Client: The target is a polyketide cyclase from Streptomyces: MARRLRPVGLDFTQIAPVCLVFAREVAAPPKTVFRALAEDVGGWSEWFGAVTSARPVEDGAGREVRLKGGTRFRETVVVAKPAEVYAYRVDETNAPGMSALLEEWRLTPAGTGTRVQWTFAADGPAVFRFVVNLGRAGLGRAFRDAVTSLDRRLAATRA

The starting minibinder is: PLSDDDLEEYYRSQGIDYFPPDDDGGSSSDDQAKIVYLFFRLLAAAASNDPEEMPRALRDYLRAL

Folding the sequences together gives this model.
């Protein structure tokens, strides 16, 4: 059922056989976006529609994430540079086919806001890699809509 | 300072799918969740090598785009 994946580090974004990268700008500054990603892990389910629950484990060194439909991930945070980079690898999942997965969120200033860049770096058998490439359009739309929801959420909480 | 054409070329040269502010797509939270669910269903179909499930999973995924 659940499988243990190969541990990978941030350099995996450079060497992964499949690497999808998406970007969108939001109004909130990088520090505010970073806190929502890295420090309010429980809040992910409020803006990322596919996420049914997310919670920090090991004092924020790891994450437990569940998606609608029953997919789940146990993750290790590999980078947490405030206002710049938040990245985590998947250690265990019930998702089939993948042998390694790392996601990176890279934040850069865009005027008074933030350019949010999400990288989905993965490895697996050839059929898995082919399906992930077919998933580019769908994952991109999910990213666009999730980051749009995050943008609205962060605007609503400003004083 | 980069022009809009220079920014577009930059993203293309980097292999980045960029979503400008006016590209909201009109999706709901349910639509977001559905497309991710269908992607993982497609992964499961491919991993099982099930000749009946694979066409259904692919069709459903493509219709949700």
């Amino acid at each position: 059922m659940a499988r243990r994946l190969r541990p990978v580090g941030l350099d995996f974004t450079q060497i992964a056989p499949v690497c999808l990268v998406f970007a969108r700008e939001v109004a909130a500054p990088p520090k505010t976006v970073f806190r929502a990603l890295a420090e309010d892990v429980g809040g992910w389910s409020e803006w990322f529609g596919a996420v049914t629950s997310a919670r920090p484990v090991e004092d924020g060194a790891g994450r437990e994430v569940r998606l609608k439909g029953g997919t789940r991930f146990r993750e290790t945070v590999v980078v947490a540079k405030p206002a710049e980079v938040y990245a985590y690898r998947v250690d265990e999942t019930n998702a089939p086919g993948m042998s390694a997965l790392l996601e990176e969120w890279r934040l850069t200033p865009a005027g008074t806001g933030t350019r949010v860049q999400w990288t989905f770096a993965a490895d697996g058998p050839a059929v898995f890699r082919f399906v992930v490439n077919l998933g580019r359009a769908g994952l991109g739309r999910a990213f666009r809509d999730a980051v749009t929801s995050l943008d609205r959420r962060l605007a609503a909480t400003r004083a | 300072p980069l022009s809009d054409d220079d920014l577009e070329e930059y993203y293309r040269s980097q292999g980045i799918d960029y979503f400008p502010p006016d590209d909201d797509g009109g999706s709901s939270s349910d639509d977001q969740a559905k497309i991710v669910y269908l992607f993982f269903r497609l992964l499961a179909a491919a991993a099982s090598n099930d000749p009946e499930e694979m066409p259904r999973a692919l069709r459903d995924y493509l219709r949700a785009l």

Consultant: All structures and outcomes here are model predictions, untested by experiment.

Client: Should D24P/A47Y be considered a downgrade from the start? Binder D24 grazes target R24 and D145, and binder A47 rests on target P96.

Consultant: No, a predicted upgrade, and it becomes the working design. Y47 reaches target P96, G97, V127 and F128 and hydrogen-bonds to F128's backbone, while P24 stays peripheral. The ring probably covers nonpolar surface that alanine cannot, though neither mutation is isolated.

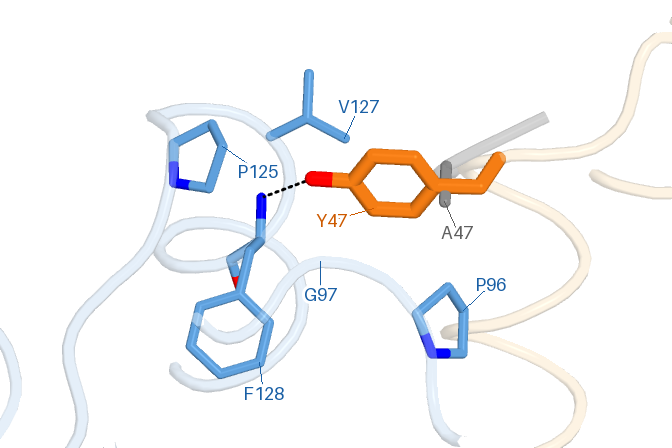
A47Y near target P96, G97, V127 and F128, with the old side chain gray, the new one orange and target residues blue. Only one of the repeated predictions is pictured each time, with dashes for its possible hydrogen bonds; the discussion ignores those that don't recur across predictions.

Client: Would D17W/L65Y compromise the hold? Binder D17 pairs its backbone with target V21 and A23 and salt-bridges target R136; binder L65 touches target A137.

Consultant: Yes, the predicted loss is large. W17 keeps the backbone pairing but forfeits the salt bridge, a plausible cost. Y65 still touches A137, while binder Y61 loses target L134.

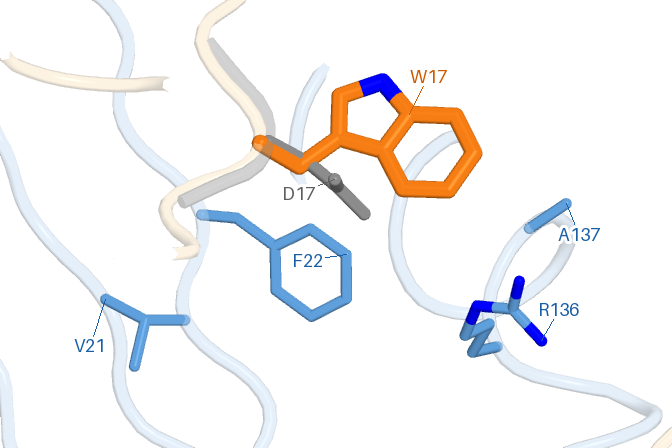
D17W beside target V21, F22, R136 and A137.

Client: Tell me whether I35T/F40G/Y61G affects binding. Binder I35 touches target G138 and A142, F40 sits against target L67, T71, F73 and A95, and Y61 engages target L134, G135 and G138.

Consultant: It seems to: predicted binding weakens drastically, and no reliable pose emerges. Stripping large side chains likely removes nonpolar packing, and glycines may destabilize the binder's helices.

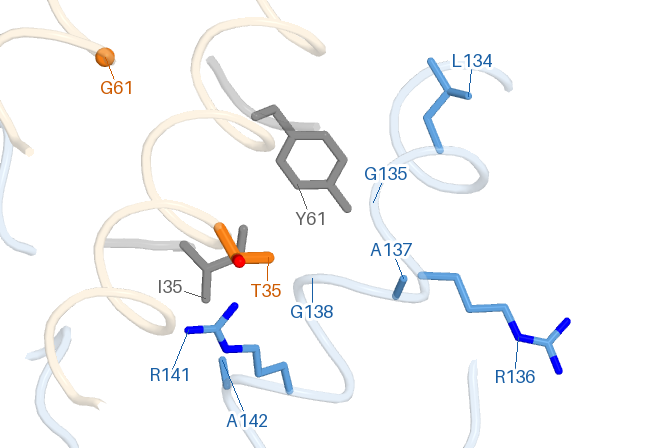
Y61G and I35T overlaid on the earlier pose, near target L134, G135, G138 and A142.

Client: Would L7F/D17S hurt the grip? Binder L7 only brushes target E25, while binder D17 bridges to target R136.

Consultant: Yes, it is expected to weaken greatly. F7 gains target R115, but S17 loses the salt bridge and the backbone bond to target A23. Losing the aspartate is again a suspect.

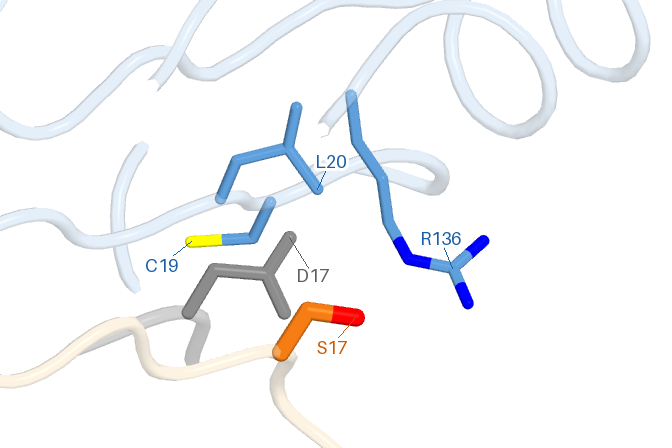
D17S near target C19, L20 and R136, with the old binder overlaid on the new pose.

Client: Is S27G/S29K a step down from the working design? Binder S27 has no lasting contact, and S29, on the second helix, skims target G49.

Consultant: No, a predicted step up, and both mutations carry forward. G27 remains free, while K29 packs against G49 and hydrogen-bonds to the backbone of target S45. Lysine's reach may explain the gain, though glycine could also relax the loop.

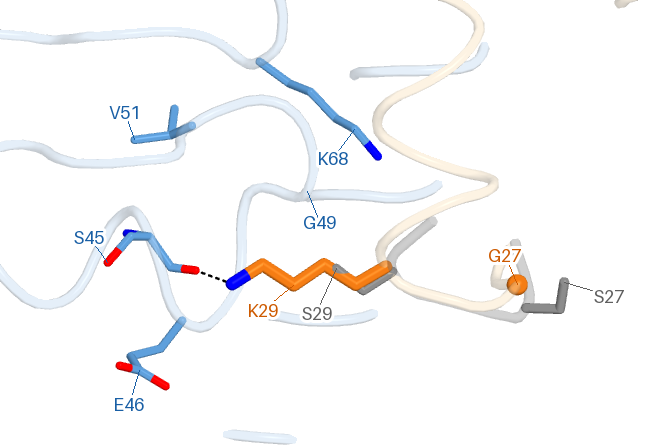
S29K and S27G with target S45, E46 and G49.

Client: Would P21L/G26S loosen the hold? Binder P21 lightly touches target E25, and the backbone of binder G26 bonds to target D145.

Consultant: Yes, the modelled hold loosens. L21 packs against E25 and S26 keeps the bond, so the contacts don't explain the decline.

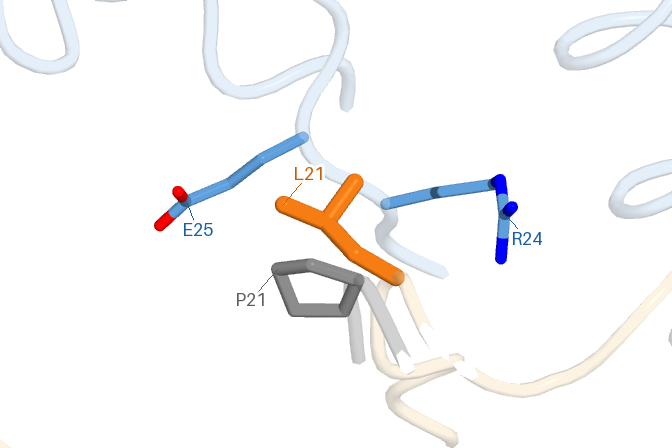
P21L beside target R24 and E25.

Client: Does F19Q/L43F affect binding? Binder F19, on a short strand, lies against target F22, R24, G140, F143 and R144; binder L43 touches target P96, F128 and V131.

Consultant: It seems to: computed binding falls sharply. F43 adds target V132, but Q19 loses F22, and binder D17's salt bridge disappears. A polar amide probably suits this partly aromatic site poorly, although F43 may contribute.

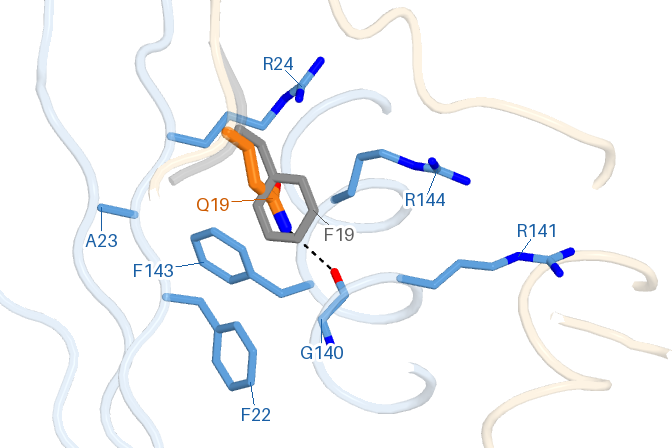
F19Q among target F22, R24, G140, F143 and R144.

Client: Would D5E/M54F hurt the grip? Neither binder residue has a persistent target contact.

Consultant: No, predicted binding holds steady, and the working design stays. E5 remains out of contact, and F54 reaches target V131 without evident benefit.

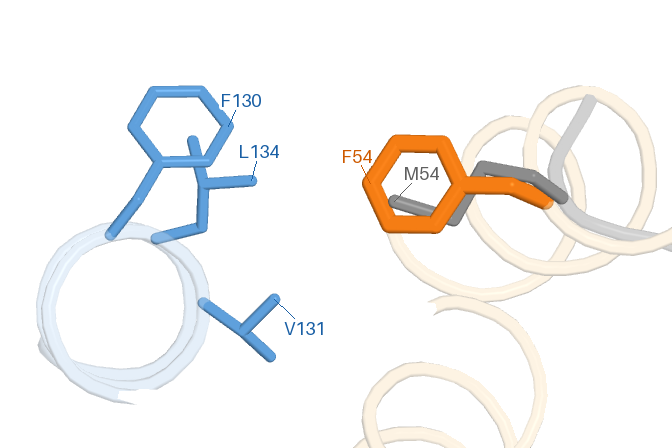
M54F near target F130, V131 and L134.

Client: Would F19Y/P20I count as a downgrade? Binder F19 occupies the site by target F22 and F143, and binder P20's backbone bonds to target R24.

Consultant: Yes, a large predicted downgrade. Y19 keeps F22 but leaves G140, F143 and R144, and its backbone pairs with target V21 instead of A23. I20 loses the R24 bond. The strand seems to slip, leaving the site poorly filled.

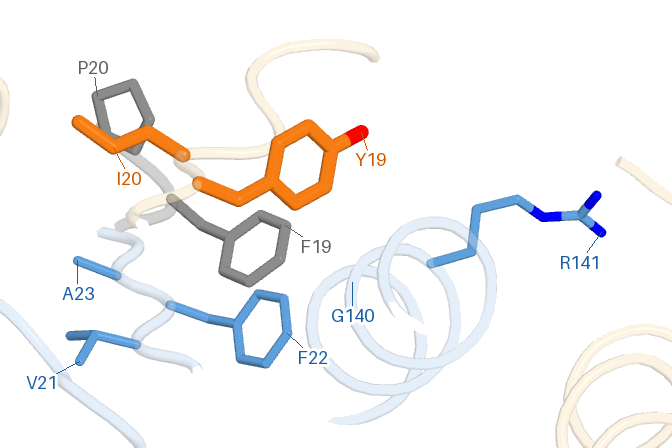
F19Y and P20I near target V21, F22, A23 and G140, with the old binder overlaid on the new pose.

Client: Might D17K/S28N/Y47A compromise the hold? Binder D17 bridges to target R136, S28 makes no stable contact, and Y47 covers target P96, G97 and V127.

Consultant: Yes, severely, by prediction. K17 loses the bridge, N28 stays free, and A47 hardly reaches P96. Placing a positive charge near arginine and removing the tyrosine could both be costly.

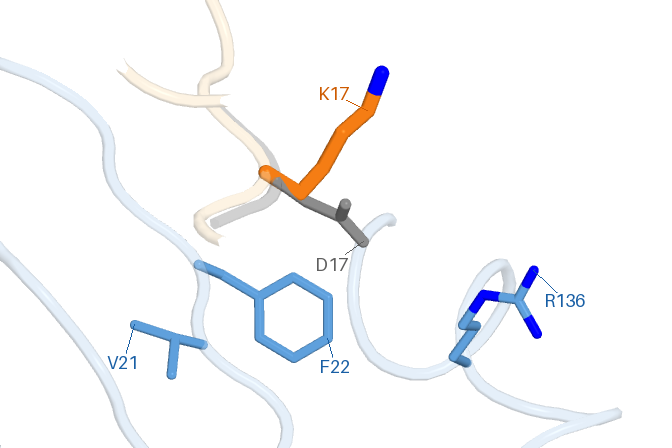
D17K beside target V21, F22 and R136.

Client: Tell me whether F19V/K29S/I35Y changes binding. Binder F19 fills the site by target F143, K29 bonds to target S45, and I35 touches target G138 and A142.

Consultant: It seems to: predicted binding drops steeply. V19 retains only target F22, S29 loses its bond, and Y35 adds target R141. Valine is probably too short to span the site, but the effects can't be separated.

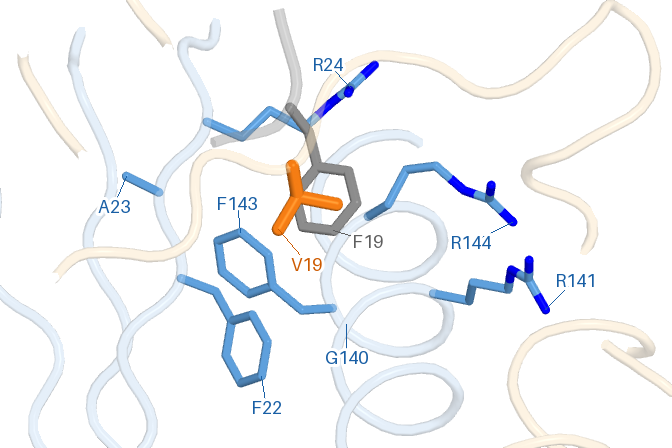
F19V with target F22, R24, G140, F143 and R144.

Client: Would Y18R/D23L weaken the grip? Binder Y18 rests on target A23; binder D23 bonds to target R24 and salt-bridges target R144.

Consultant: Yes, the expected grip is far weaker. The pose shifts, and neither new residue keeps a stable contact. Losing an acid beside these arginines plausibly matters, as may losing the ring.

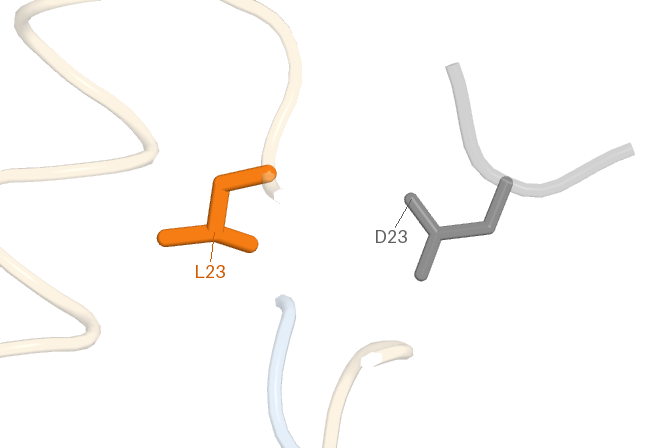
D23L, with the old binder overlaid on the new pose and no target residue near enough to draw.

Client: Should P21L/D22N/M54F be considered a downgrade? Binder P21 grazes target E25, while binder D22 and M54 have no regular contacts.

Consultant: No, a predicted upgrade, and the new working design. L21 packs against target F22 and G140 and makes backbone bonds to target A23 and R24, much as binder F19 did before. N22 bonds to E25's backbone, and F54 touches target L134. The strand appears to change register, helped by leucine's backbone NH, which proline lacks. P21L and M54F brought no gain with their earlier partners, so context seems to matter.

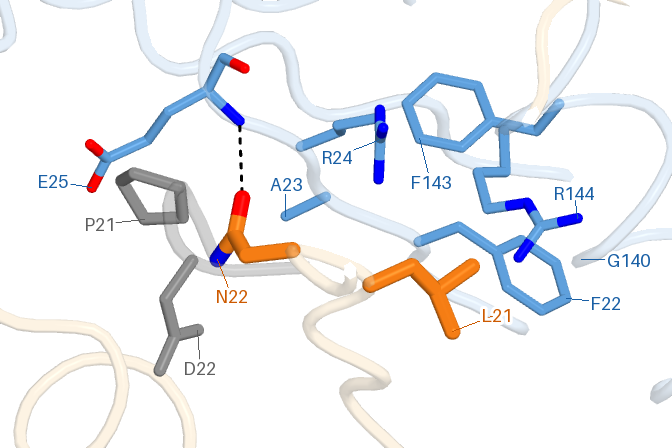
P21L and D22N near target F22, A23, R24, E25 and G140, with the old binder overlaid on the new pose.

Client: Would D17K/Y37E compromise the hold? Binder D17 now pairs with target V21 and still bridges to R136; binder Y37 touches target G69.

Consultant: Yes, the computed hold slackens. K17 adds backbone pairing with target A23, and E37 adds target K68, but these apparently don't make up for the lost salt bridge.

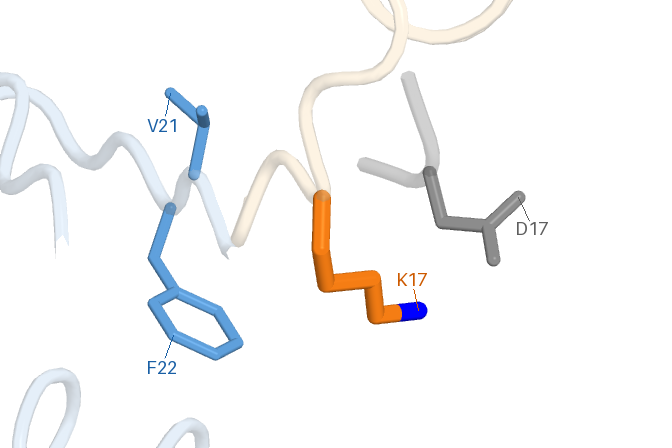
D17K beside target V21 and F22, with the old binder overlaid on the new pose.

Client: Does S3I/P20L/A44G affect binding? Binder S3, P20 and A44 only brush target R115, A23 and P96, respectively.

Consultant: It seems to: predicted binding weakens. I3 loses contact, L20 packs against A23, and G44 still brushes P96. The contacts offer little explanation; glycine may destabilize the second helix.

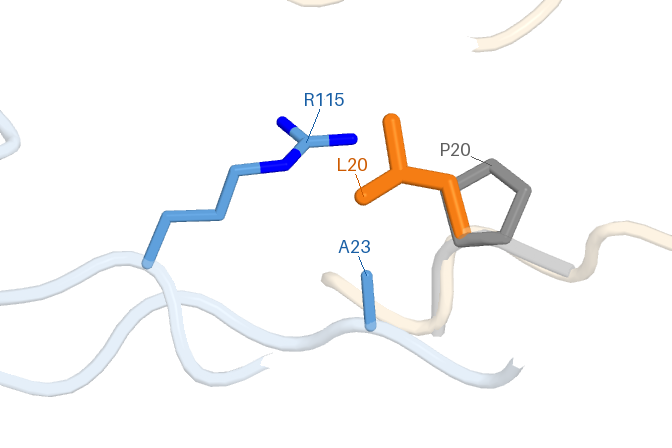
P20L, with target A23 and R115.

Client: Would S28N/Y37E hurt the grip? Binder S28 skims target D145, and binder Y37 rests on target G69.

Consultant: No, modelled binding holds steady, and the working design is unchanged. N28 still skims D145, and E37 touches target K68 and G69. Since Y37E looks tolerable here, D17K is the likelier cause of that pair's decline.

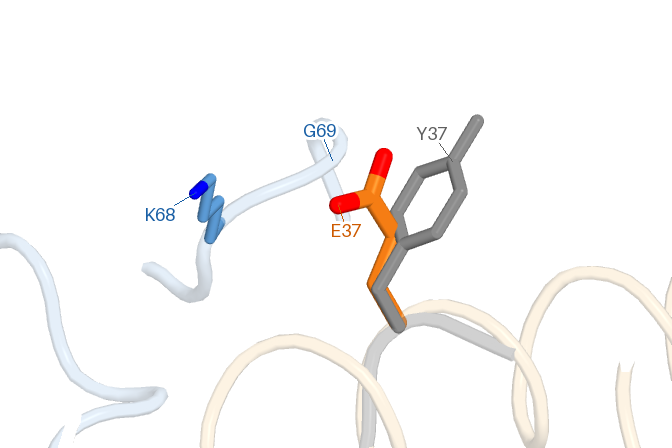
Y37E beside target K68 and G69.

Client: Is L7I/F39S a downgrade? Binder L7 packs against target R115, and binder F39 against target V132, G135 and L139.

Consultant: Yes, a large one in the predictions. Both new residues lose their contacts. Serine probably leaves the nonpolar face of the target helix uncovered, though L7I may add to the loss.

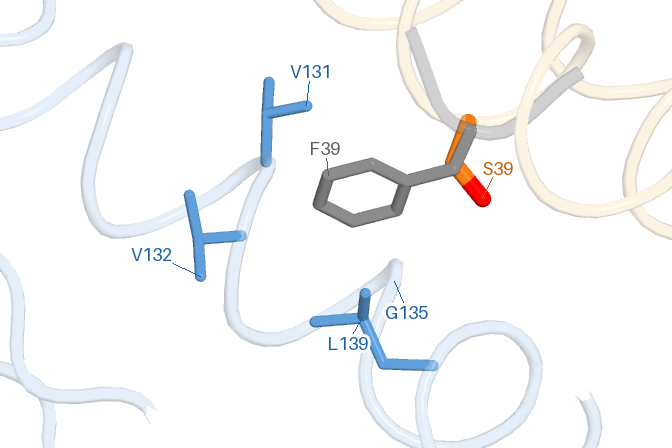
F39S near target V131, V132, G135 and L139.

Client: Which design comes out best overall?

Consultant: The one carrying P21L/D22N/D24P/S27G/S29K/A47Y/M54F, predicted to bind far better than the start, with a confidently modelled interface: PLSDDDLEEYYRSQGIDYFPLNDPGGGSKDDQAKIVYLFFRLLAAAYSNDPEEFPRALRDYLRAL

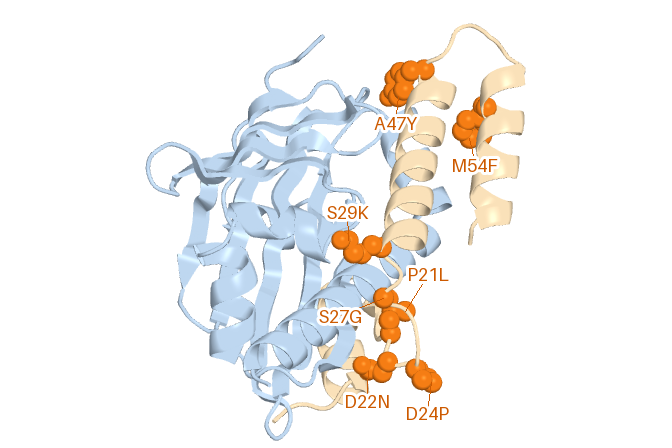
The final complex, with the target pale blue, the binder pale orange and side chains that differ from the start as orange spheres.

Client: What does this target want from a binder?

Consultant: The predictions favor a short strand paired with target V21 and A23, with a sizable nonpolar side chain against target F22 and G140: binder F19 originally, L21 after the register change. They favor acids on either side, binder D17 for target R136 and binder D23 for target R24 and R144.

On the binder's second helix, they favor large nonpolar residues: F39 against target V132 and L139, F40 against L67 and F73, and L43 and Y47 around P96 and F128. Binder K29 offers a long polar reach to the target backbone near E46, and Y61, on the third helix, lies along target G135 and G138. Binder positions 5, 28 and 37 look more tolerant.

The predictions disfavor removing those acids, shrinking the aromatic anchors or putting glycine into the helices. Every mutant changes several residues, so these preferences remain inferences.